Designing a minibinder for a cysteine methyltransferase from Armatimonadota

The binder covers a surface of this cysteine methyltransferase formed by two helical stretches and their neighboring loops, where nonpolar side chains mix with charged ones and exposed backbone. It is an 84-residue minibinder that meets this surface mainly with its β-strands. All structures and binding effects here are computed, and none is measured.

Target sequence: MGVKEDIFAVVRTIPRGMVLSYGQVAEMLPTGPMPARIVGQIMAQSPPDVPWQRVVARDGTLAIAKRSPAMAAQQRQLLESEGVTFDPAGRVNMDRHCWQTGGFVGGLFDDE

Starting binder: DKVIDEVLDEILKDFPKKVRKKAKRLGKRARRNGSAKKRIRYGKKRIEILIAPAAGNPNKVIIYVRIKDKNGESKAYIIERELQ

In silico complex, binder last:
């Protein structure tokens, strides 16, 4: 499986209502770490079934806003439809919605 | 869900049955909850397992396993399978 397909597969695993950073996606890849910027470049080629909206900057900002404010607005609307909340500065509330930064969706780490 | 069990058995074949049994229970959890993630410790290794439906294709499951040493070295597997 190529690196592009690996990135898309990782992103497809992100639950509705949760996000990962570009760096977190990069860390999950079997081929070893790569720069988060490269993950972002490959994400621009996402097929329609890849939930690209669930990948954000490490601090929760919608990094695409620098290139396209319209795409950032779409990302925010999609995330809000999934129950994702934003702080007053327009950043995702990462304490609640970041999959690996102290908050896991209930039941994901249930021990058995 | 035998598909998930078979993938986990193959990836974790060098681990004891108790480790593999814990991993397989995660497959059942993922079906109930939509997805599931668990870290299993075994000696100096940590096994991180994620099982989730592929977004946009509910008949496909993604099985992610990362095996990490305490020194930060790791192997990762991403396996996609059709549910039958």
């Amino acid at each position: 499986m190529g690196v592009k397909e690996d990135i898309f597969a990782v992103v497809r695993t992100i639950p509705r209502g949760m996000v990962l950073s570009y760096g977190q996606v990069a860390e999950m890849l079997p081929t070893g770490p790569m720069p988060a910027r490269i993950v972002g470049q490959i994400m621009a080629q996402s097929p329609p079934d890849v939930p690209w909206q669930r990948v954000v900057a490490r601090d929760g900002t919608l990094a695409i806003a620098k290139r396209s404010p319209a795409m950032a607005a779409q990302q925010r609307q999609l995330l809000e439809s999934e129950g994702v909340t934003f702080d007053p500065a327009g950043r995702v509330n990462m304490d609640r919605h970041c999959w690996q930064t102290g908050g896991f969706v209930g039941g994901l780490f249930d021990d058995e | 869900d035998k598909v998930i069990d078979e993938v986990l058995d193959e990836i974790l074949k060098d681990f004891p049955k108790k480790v593999r049994k814990k991993a397989k229970r995660l497959g059942k959890r993922a079906r109930r909850n939509g997805s599931a993630k668990k870290r299993i410790r075994y000696g100096k290794k940590r096994i991180e397992i994620l099982i989730a439906p592929a977004a946009g294709n509910p008949n496909k499951v993604i099985i992610y396993v990362r095996i990490k040493d305490k020194n930060g070295e790791s192997k990762a597997y991403i396996i996609e399978r059709e549910l039958q």

Each candidate makes one or more mutations in the working design, the best binder so far, and is compared with it.

1. Does alanine in place of Ile62 render the binder less effective at binding the target? Yes, much less effective, by prediction. Ile62, on the binder's third strand, rests against the target's Ala9, Arg12 and Thr13, and with alanine no reliable complex emerges. A methyl group probably cannot fill the space that the branched side chain occupies against this helix. Ile62 stays.

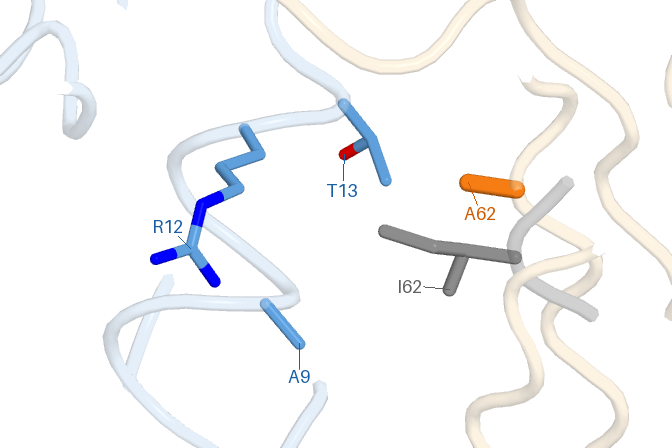
Alanine in place of Ile62 near the target's Ala9, Arg12 and Thr13, with the old side chain gray, the new one orange and target residues blue. Here and below, any dashes link polar atoms that lie close in one sampled model; the text follows the consensus of the predictions, so the two can differ.

2. Which direction does the affinity move with tyrosine in place of Ala55? Downward, in the model. This binder loop residue makes a backbone-to-backbone hydrogen bond with the target's Arg12 and touches both Arg12 and Pro51. With tyrosine the binder's placement becomes uncertain, perhaps because so close an approach leaves little room for a ring. The alanine is kept.

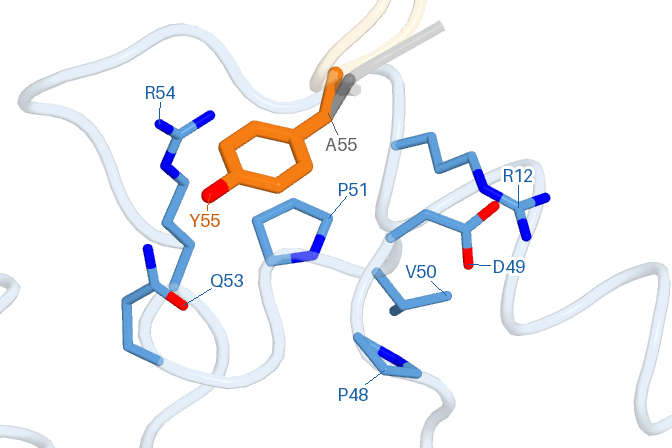
Tyrosine in place of Ala55, with target residues including Arg12, Pro51 and Arg54.

3. If we put glycine in place of Tyr64, do we lose affinity? Yes, predicted affinity falls sharply. From the third strand, Tyr64 lies against the target's Met28 and hydrogen-bonds to its backbone. Glycine can do neither and also tends to destabilize strands, either of which could explain why no convincing pose remains. The mutation is dropped.

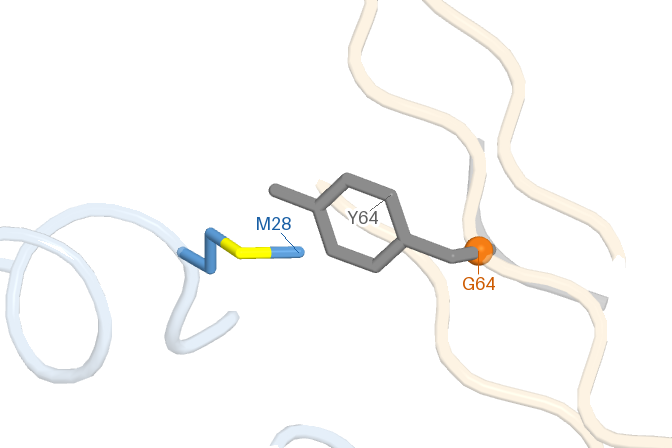
Glycine in place of Tyr64 near the target's Met28, with the variant laid onto the earlier pose.

4. Does tryptophan in place of Tyr64 make the binder less effective? No, it is predicted to be more effective. Tryptophan keeps the contact with the target's Met28 and the hydrogen bond to its backbone, and it also reaches the target's Phe104. The larger ring system likely buries more nonpolar surface while still offering a hydrogen-bond donor. Trp64 enters the working design.

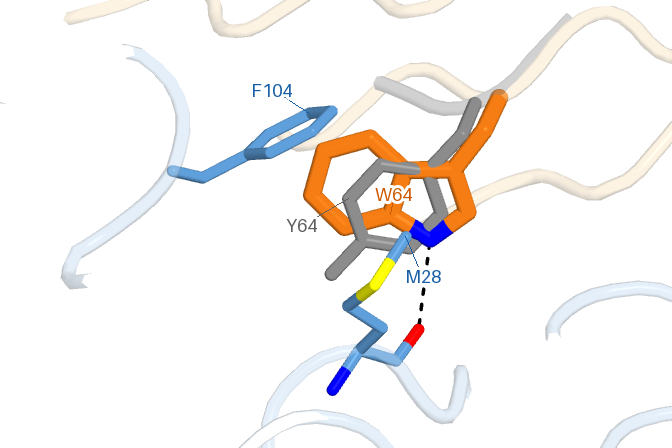
Tryptophan in place of Tyr64, with the target's Met28 and Phe104.

5. Which way does affinity move with tyrosine in place of Ser35 and glutamine in place of Lys37? Upward, according to the computation. Ser35, in a binder loop, has no lasting contact, whereas tyrosine hydrogen-bonds to the backbone of the target's Thr13 and lies against Pro15 and Trp99. On the first strand, position 37 trades packing against the target's Phe104 and Val105 for a hydrogen bond to Thr101.

Elsewhere, the binder's Arg46 and Glu48 meet the target's Phe109, and its Ile78 reaches Ala9, while Trp64 loses Phe104. The tyrosine's new contacts are a plausible source of the gain, but the two mutations cannot be separated. Both are carried forward.

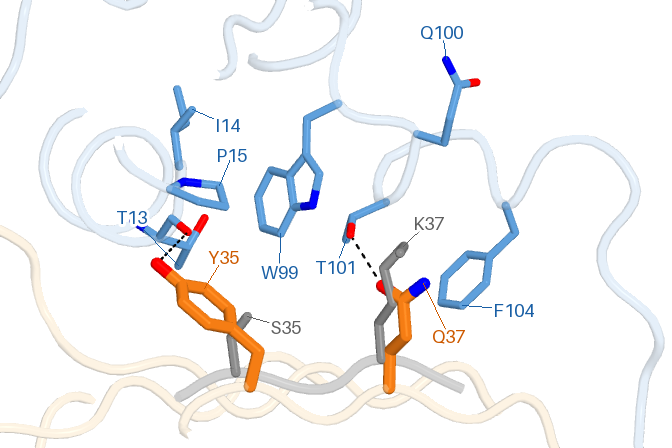
Tyrosine in place of Ser35 and glutamine in place of Lys37, with target residues including Thr13, Pro15, Trp99 and Thr101.

6. If we put proline in place of Ala54 and glycine in place of Ala76, do we lose affinity? Yes, the expected loss is large. The binder's Ala54, in a loop, touches the target's Arg12, and its Ala76, on the fourth strand, touches Pro30. The candidate finds no dependable pose. Proline may distort the loop, or glycine may give up useful packing. Both alanines remain.

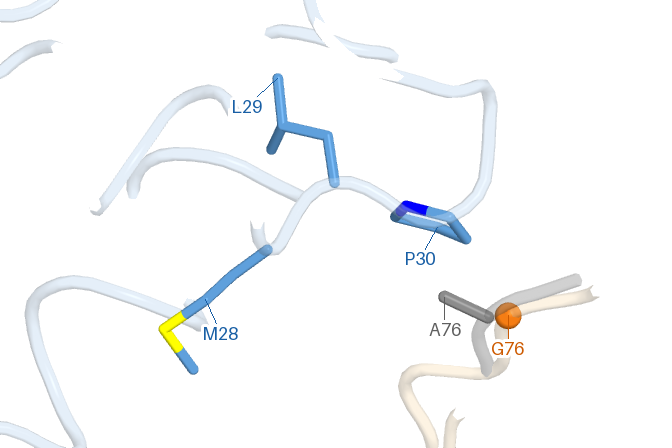
Glycine in place of Ala76, with the target's Met28, Leu29 and Pro30.

7. Do proline in place of Arg46, valine in place of Glu48 and lysine in place of Glu80 weaken binding? Yes, greatly, in the prediction. Arg46 and Glu48, on the binder's second strand, contact the target's Phe109, while Glu80, on the fourth, only grazes Arg12. The mutated binder cannot be placed reliably. Proline can disrupt a strand and lysine could repel Arg12, though no single cause is established. None is adopted.

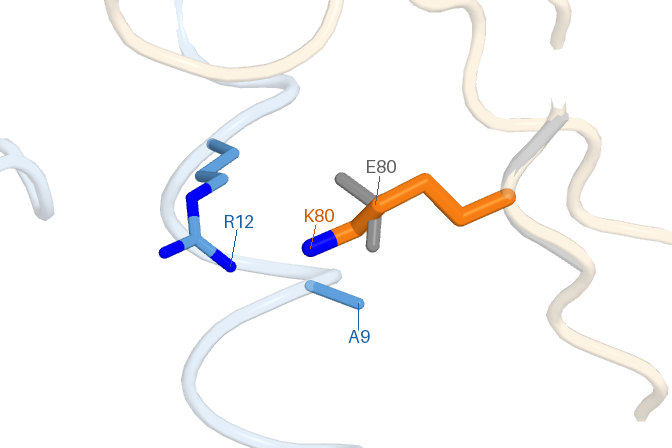
Lysine in place of Glu80 near the target's Ala9 and Arg12, with the variant laid onto the earlier pose.

8. Where does affinity go with aspartate in place of Glu48? Nowhere much; the computed value stays about the same. The shorter acid still touches the target's Phe109, and the binder's Gln37 gains a contact with that ring as Arg46 loses one. Side-chain length seems to matter little between these two acids. The working design keeps Glu48.

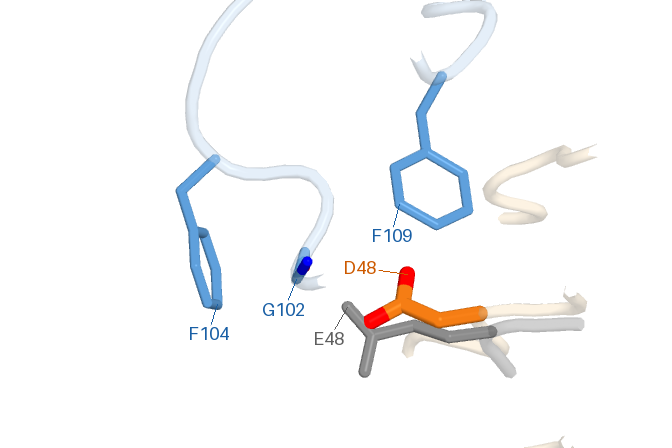
Aspartate in place of Glu48, with the target's Gly102, Phe104 and Phe109.

9. Do we lose affinity with alanine in place of Leu50? Yes, modelled affinity drops steeply. Leu50 extends from the binder's second strand to the target's Thr13 and Trp99, and shortening it leaves no trustworthy complex. As at position 62, a bulky nonpolar side chain appears necessary to close the gap between the proteins. Leu50 stays.

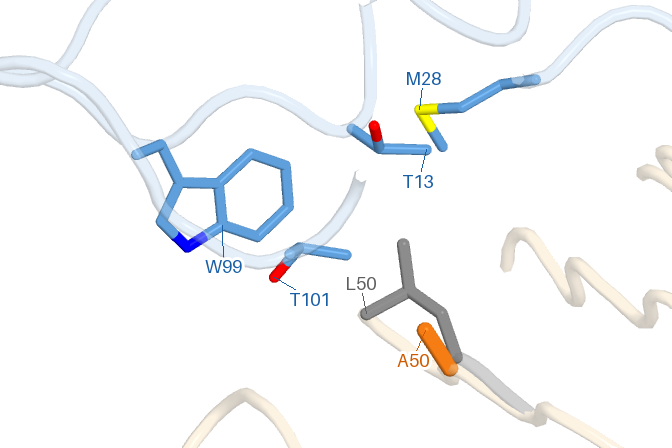
Alanine in place of Leu50 near target residues including Thr13 and Trp99, with the variant laid onto the earlier pose.

10. Does serine in place of Asp1 render the binder less effective? No, the model rates it more effective. Neither residue makes steady contact with the target from the binder's N-terminus. Elsewhere, the binder's Ala55 gains backbone hydrogen bonding to the target's Arg12, but the contacts do not show how so remote a mutation helps. Ser1 is carried forward.

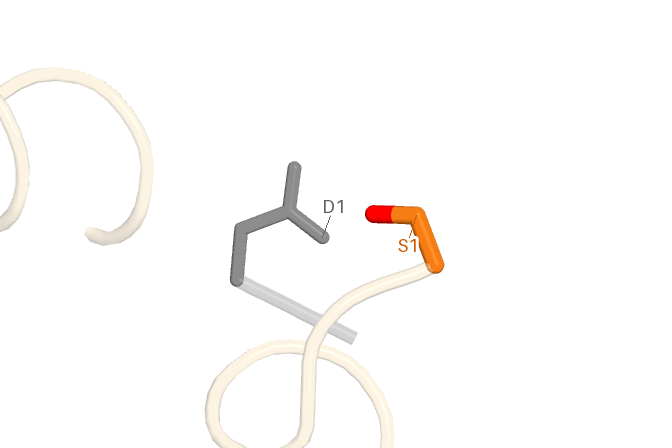
Serine in place of Asp1, with the old binder laid onto the new pose and no target residue close enough to draw.

11. Which direction does affinity move with leucine in place of Ile78? It is predicted to stay roughly put. From the binder's fourth strand, both residues rest against the target's Asp6, Ala9, Val10 and Pro30. This patch seems to accept either branching pattern in a nonpolar side chain of this size. Ile78 is retained.

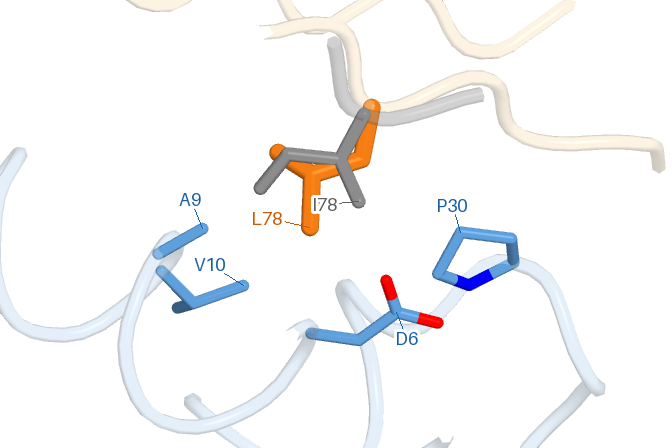
Leucine in place of Ile78, with the target's Asp6, Ala9, Val10 and Pro30.

12. If we put glycine in place of Asn33, asparagine in place of Gln37 and aspartate in place of Glu48, do we lose affinity? No, we are predicted to gain it. Position 33, in the binder's second helix, has no steady target contact before or after. Gln37 only brushes the target's Thr101 and Gly102, whereas asparagine settles against Phe104. Position 48 gives up its contact with the target's Gly103.

The pose also shifts. The binder's Tyr35 now packs against the target's Thr13, and its Glu80 forms a salt bridge with Arg12, while Ala55 loses the bonding added in candidate 10. Asp48 alone made little difference earlier, so the gain may come from the other mutations or from the combination. All three join the working design.

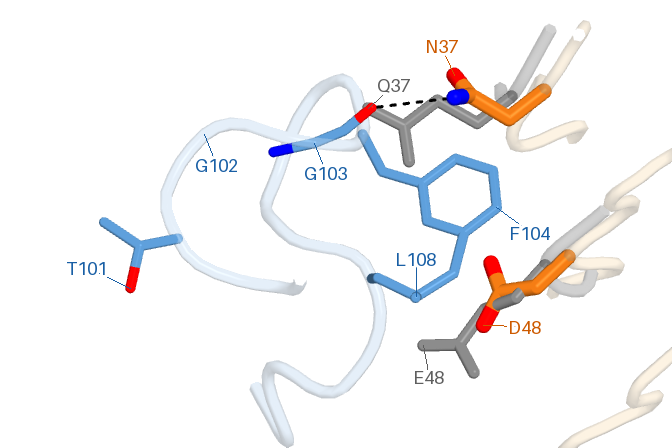
Asparagine in place of Gln37 and aspartate in place of Glu48, with target residues including Thr101, Gly103 and Phe104.

13. Do leucine in place of Asp48, asparagine in place of Lys75 and alanine in place of Glu80 make the binder less effective? Yes, far less, as computed. The binder's Asp48 and Lys75, on the second and fourth strands, have no lasting target contacts, but Glu80 touches the target's Ala9 and pairs with Arg12. No credible pose survives. Losing the salt bridge is a reasonable suspect, though the other mutations may contribute. All are discarded.

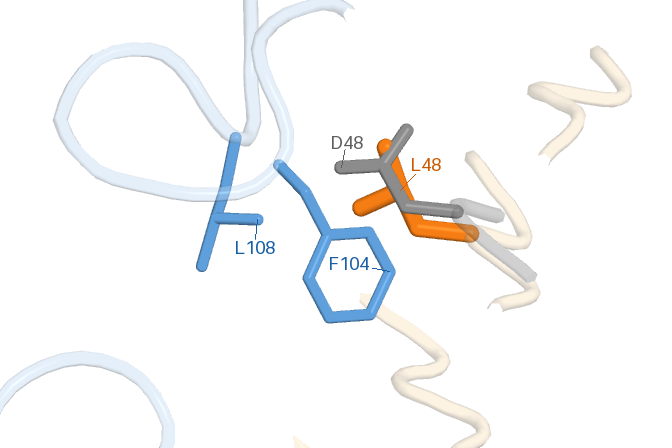
Leucine in place of Asp48, with the target's Phe104 and Leu108.

14. Which way does affinity move with arginine in place of Leu50, leucine in place of Ala55 and phenylalanine in place of Glu80? Far downward, by prediction. The mutations put a charge where the binder packs against the target's Thr13 and Trp99, add bulk beside Arg12 and Pro51, and remove the acid paired with Arg12. Any of these could explain why the model no longer settles on a pose. The working design is unchanged.

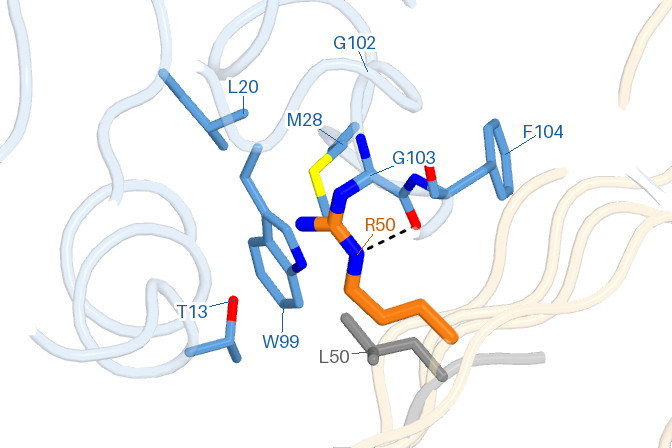
Arginine in place of Leu50, with target residues including Thr13, Met28 and Trp99.

15. If we put glutamine in place of Ile49, methionine in place of Ala52 and aspartate in place of Lys68, do we lose affinity? Yes, expected affinity falls a long way. On the binder's second strand, Ile49 scarcely reaches the target's Phe104, and Ala52 sits against Thr13. Lys68, on the third, makes no steady contact. The new complex is uncertain: methionine may crowd Thr13, or the other mutations may unsettle the binder's sheet. None is kept.

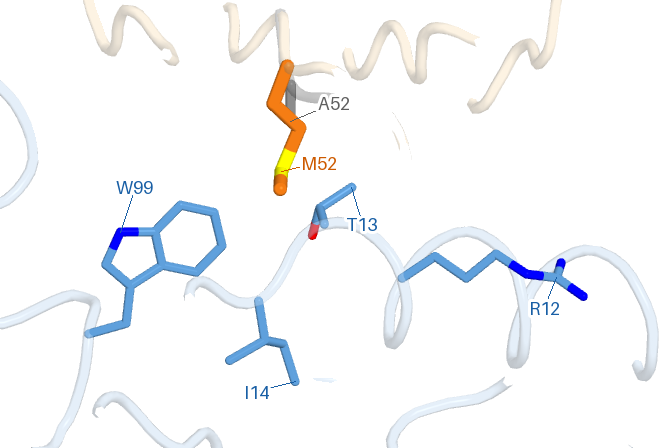
Methionine in place of Ala52 near the target's Arg12, Thr13, Ile14 and Trp99, with the variant laid onto the earlier pose.

16. Do glutamine in place of Ala55 and leucine in place of Ala76 weaken binding? Yes, the predicted weakening is severe. The binder's Ala55 lies close against the target's Arg12 and Pro51, while Ala76 only skims Met28, Leu29 and Pro30. No well-defined pose results. Crowding at position 55 would fit the tyrosine and leucine tried there, although Leu76 may share the blame. Both mutations are dropped.

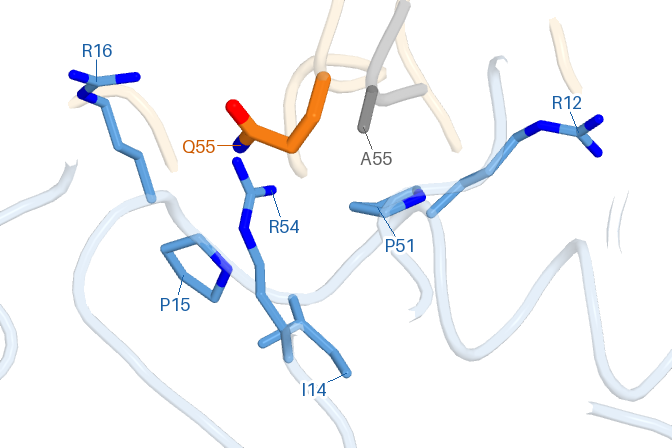
Glutamine in place of Ala55, with target residues including Arg12, Pro15, Pro51 and Arg54.

The best design overall is candidate 12, which carries Ser1, Gly33, Tyr35, Asn37, Asp48 and Trp64. It is predicted to bind far better than the starting binder, and its interface is modelled with confidence.

Final binder: SKVIDEVLDEILKDFPKKVRKKAKRLGKRARRGGYANKRIRYGKKRIDILIAPAAGNPNKVIIWVRIKDKNGESKAYIIERELQ

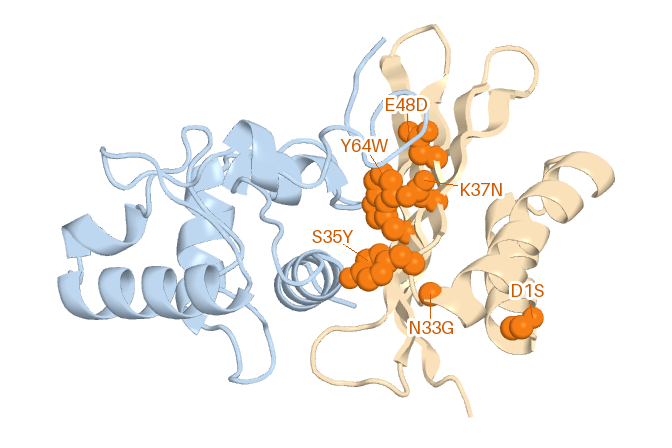
The whole final complex, with the target pale blue, the binder pale orange and the side chains that differ from the start as orange spheres.

What does this target want from a binder? The predictions favor bulky nonpolar side chains at binder positions 50 and 62: leucine against the target's Thr13 and Trp99, and isoleucine against Ala9, Arg12 and Thr13. At position 78, isoleucine or leucine covers the patch around the target's Val10 and Pro30. Position 64 suits an aromatic hydrogen-bond donor facing the target's Met28, with tryptophan preferred to tyrosine, and position 55 suits a small residue that lets the backbone approach Arg12.

Other features are favored on the weaker evidence of combined mutations. These are tyrosine at binder position 35 against the target's Thr13, Pro15 and Trp99, asparagine at 37 beside Phe104, glutamate at 80 paired with Arg12, and alanines at 52, 54 and 76. The predictions argue against trimming positions 50, 62 or 64 and against enlarging position 55. More tentatively, they discourage proline in the contacting strands and loops, and the loss of the acid beside the target's Arg12.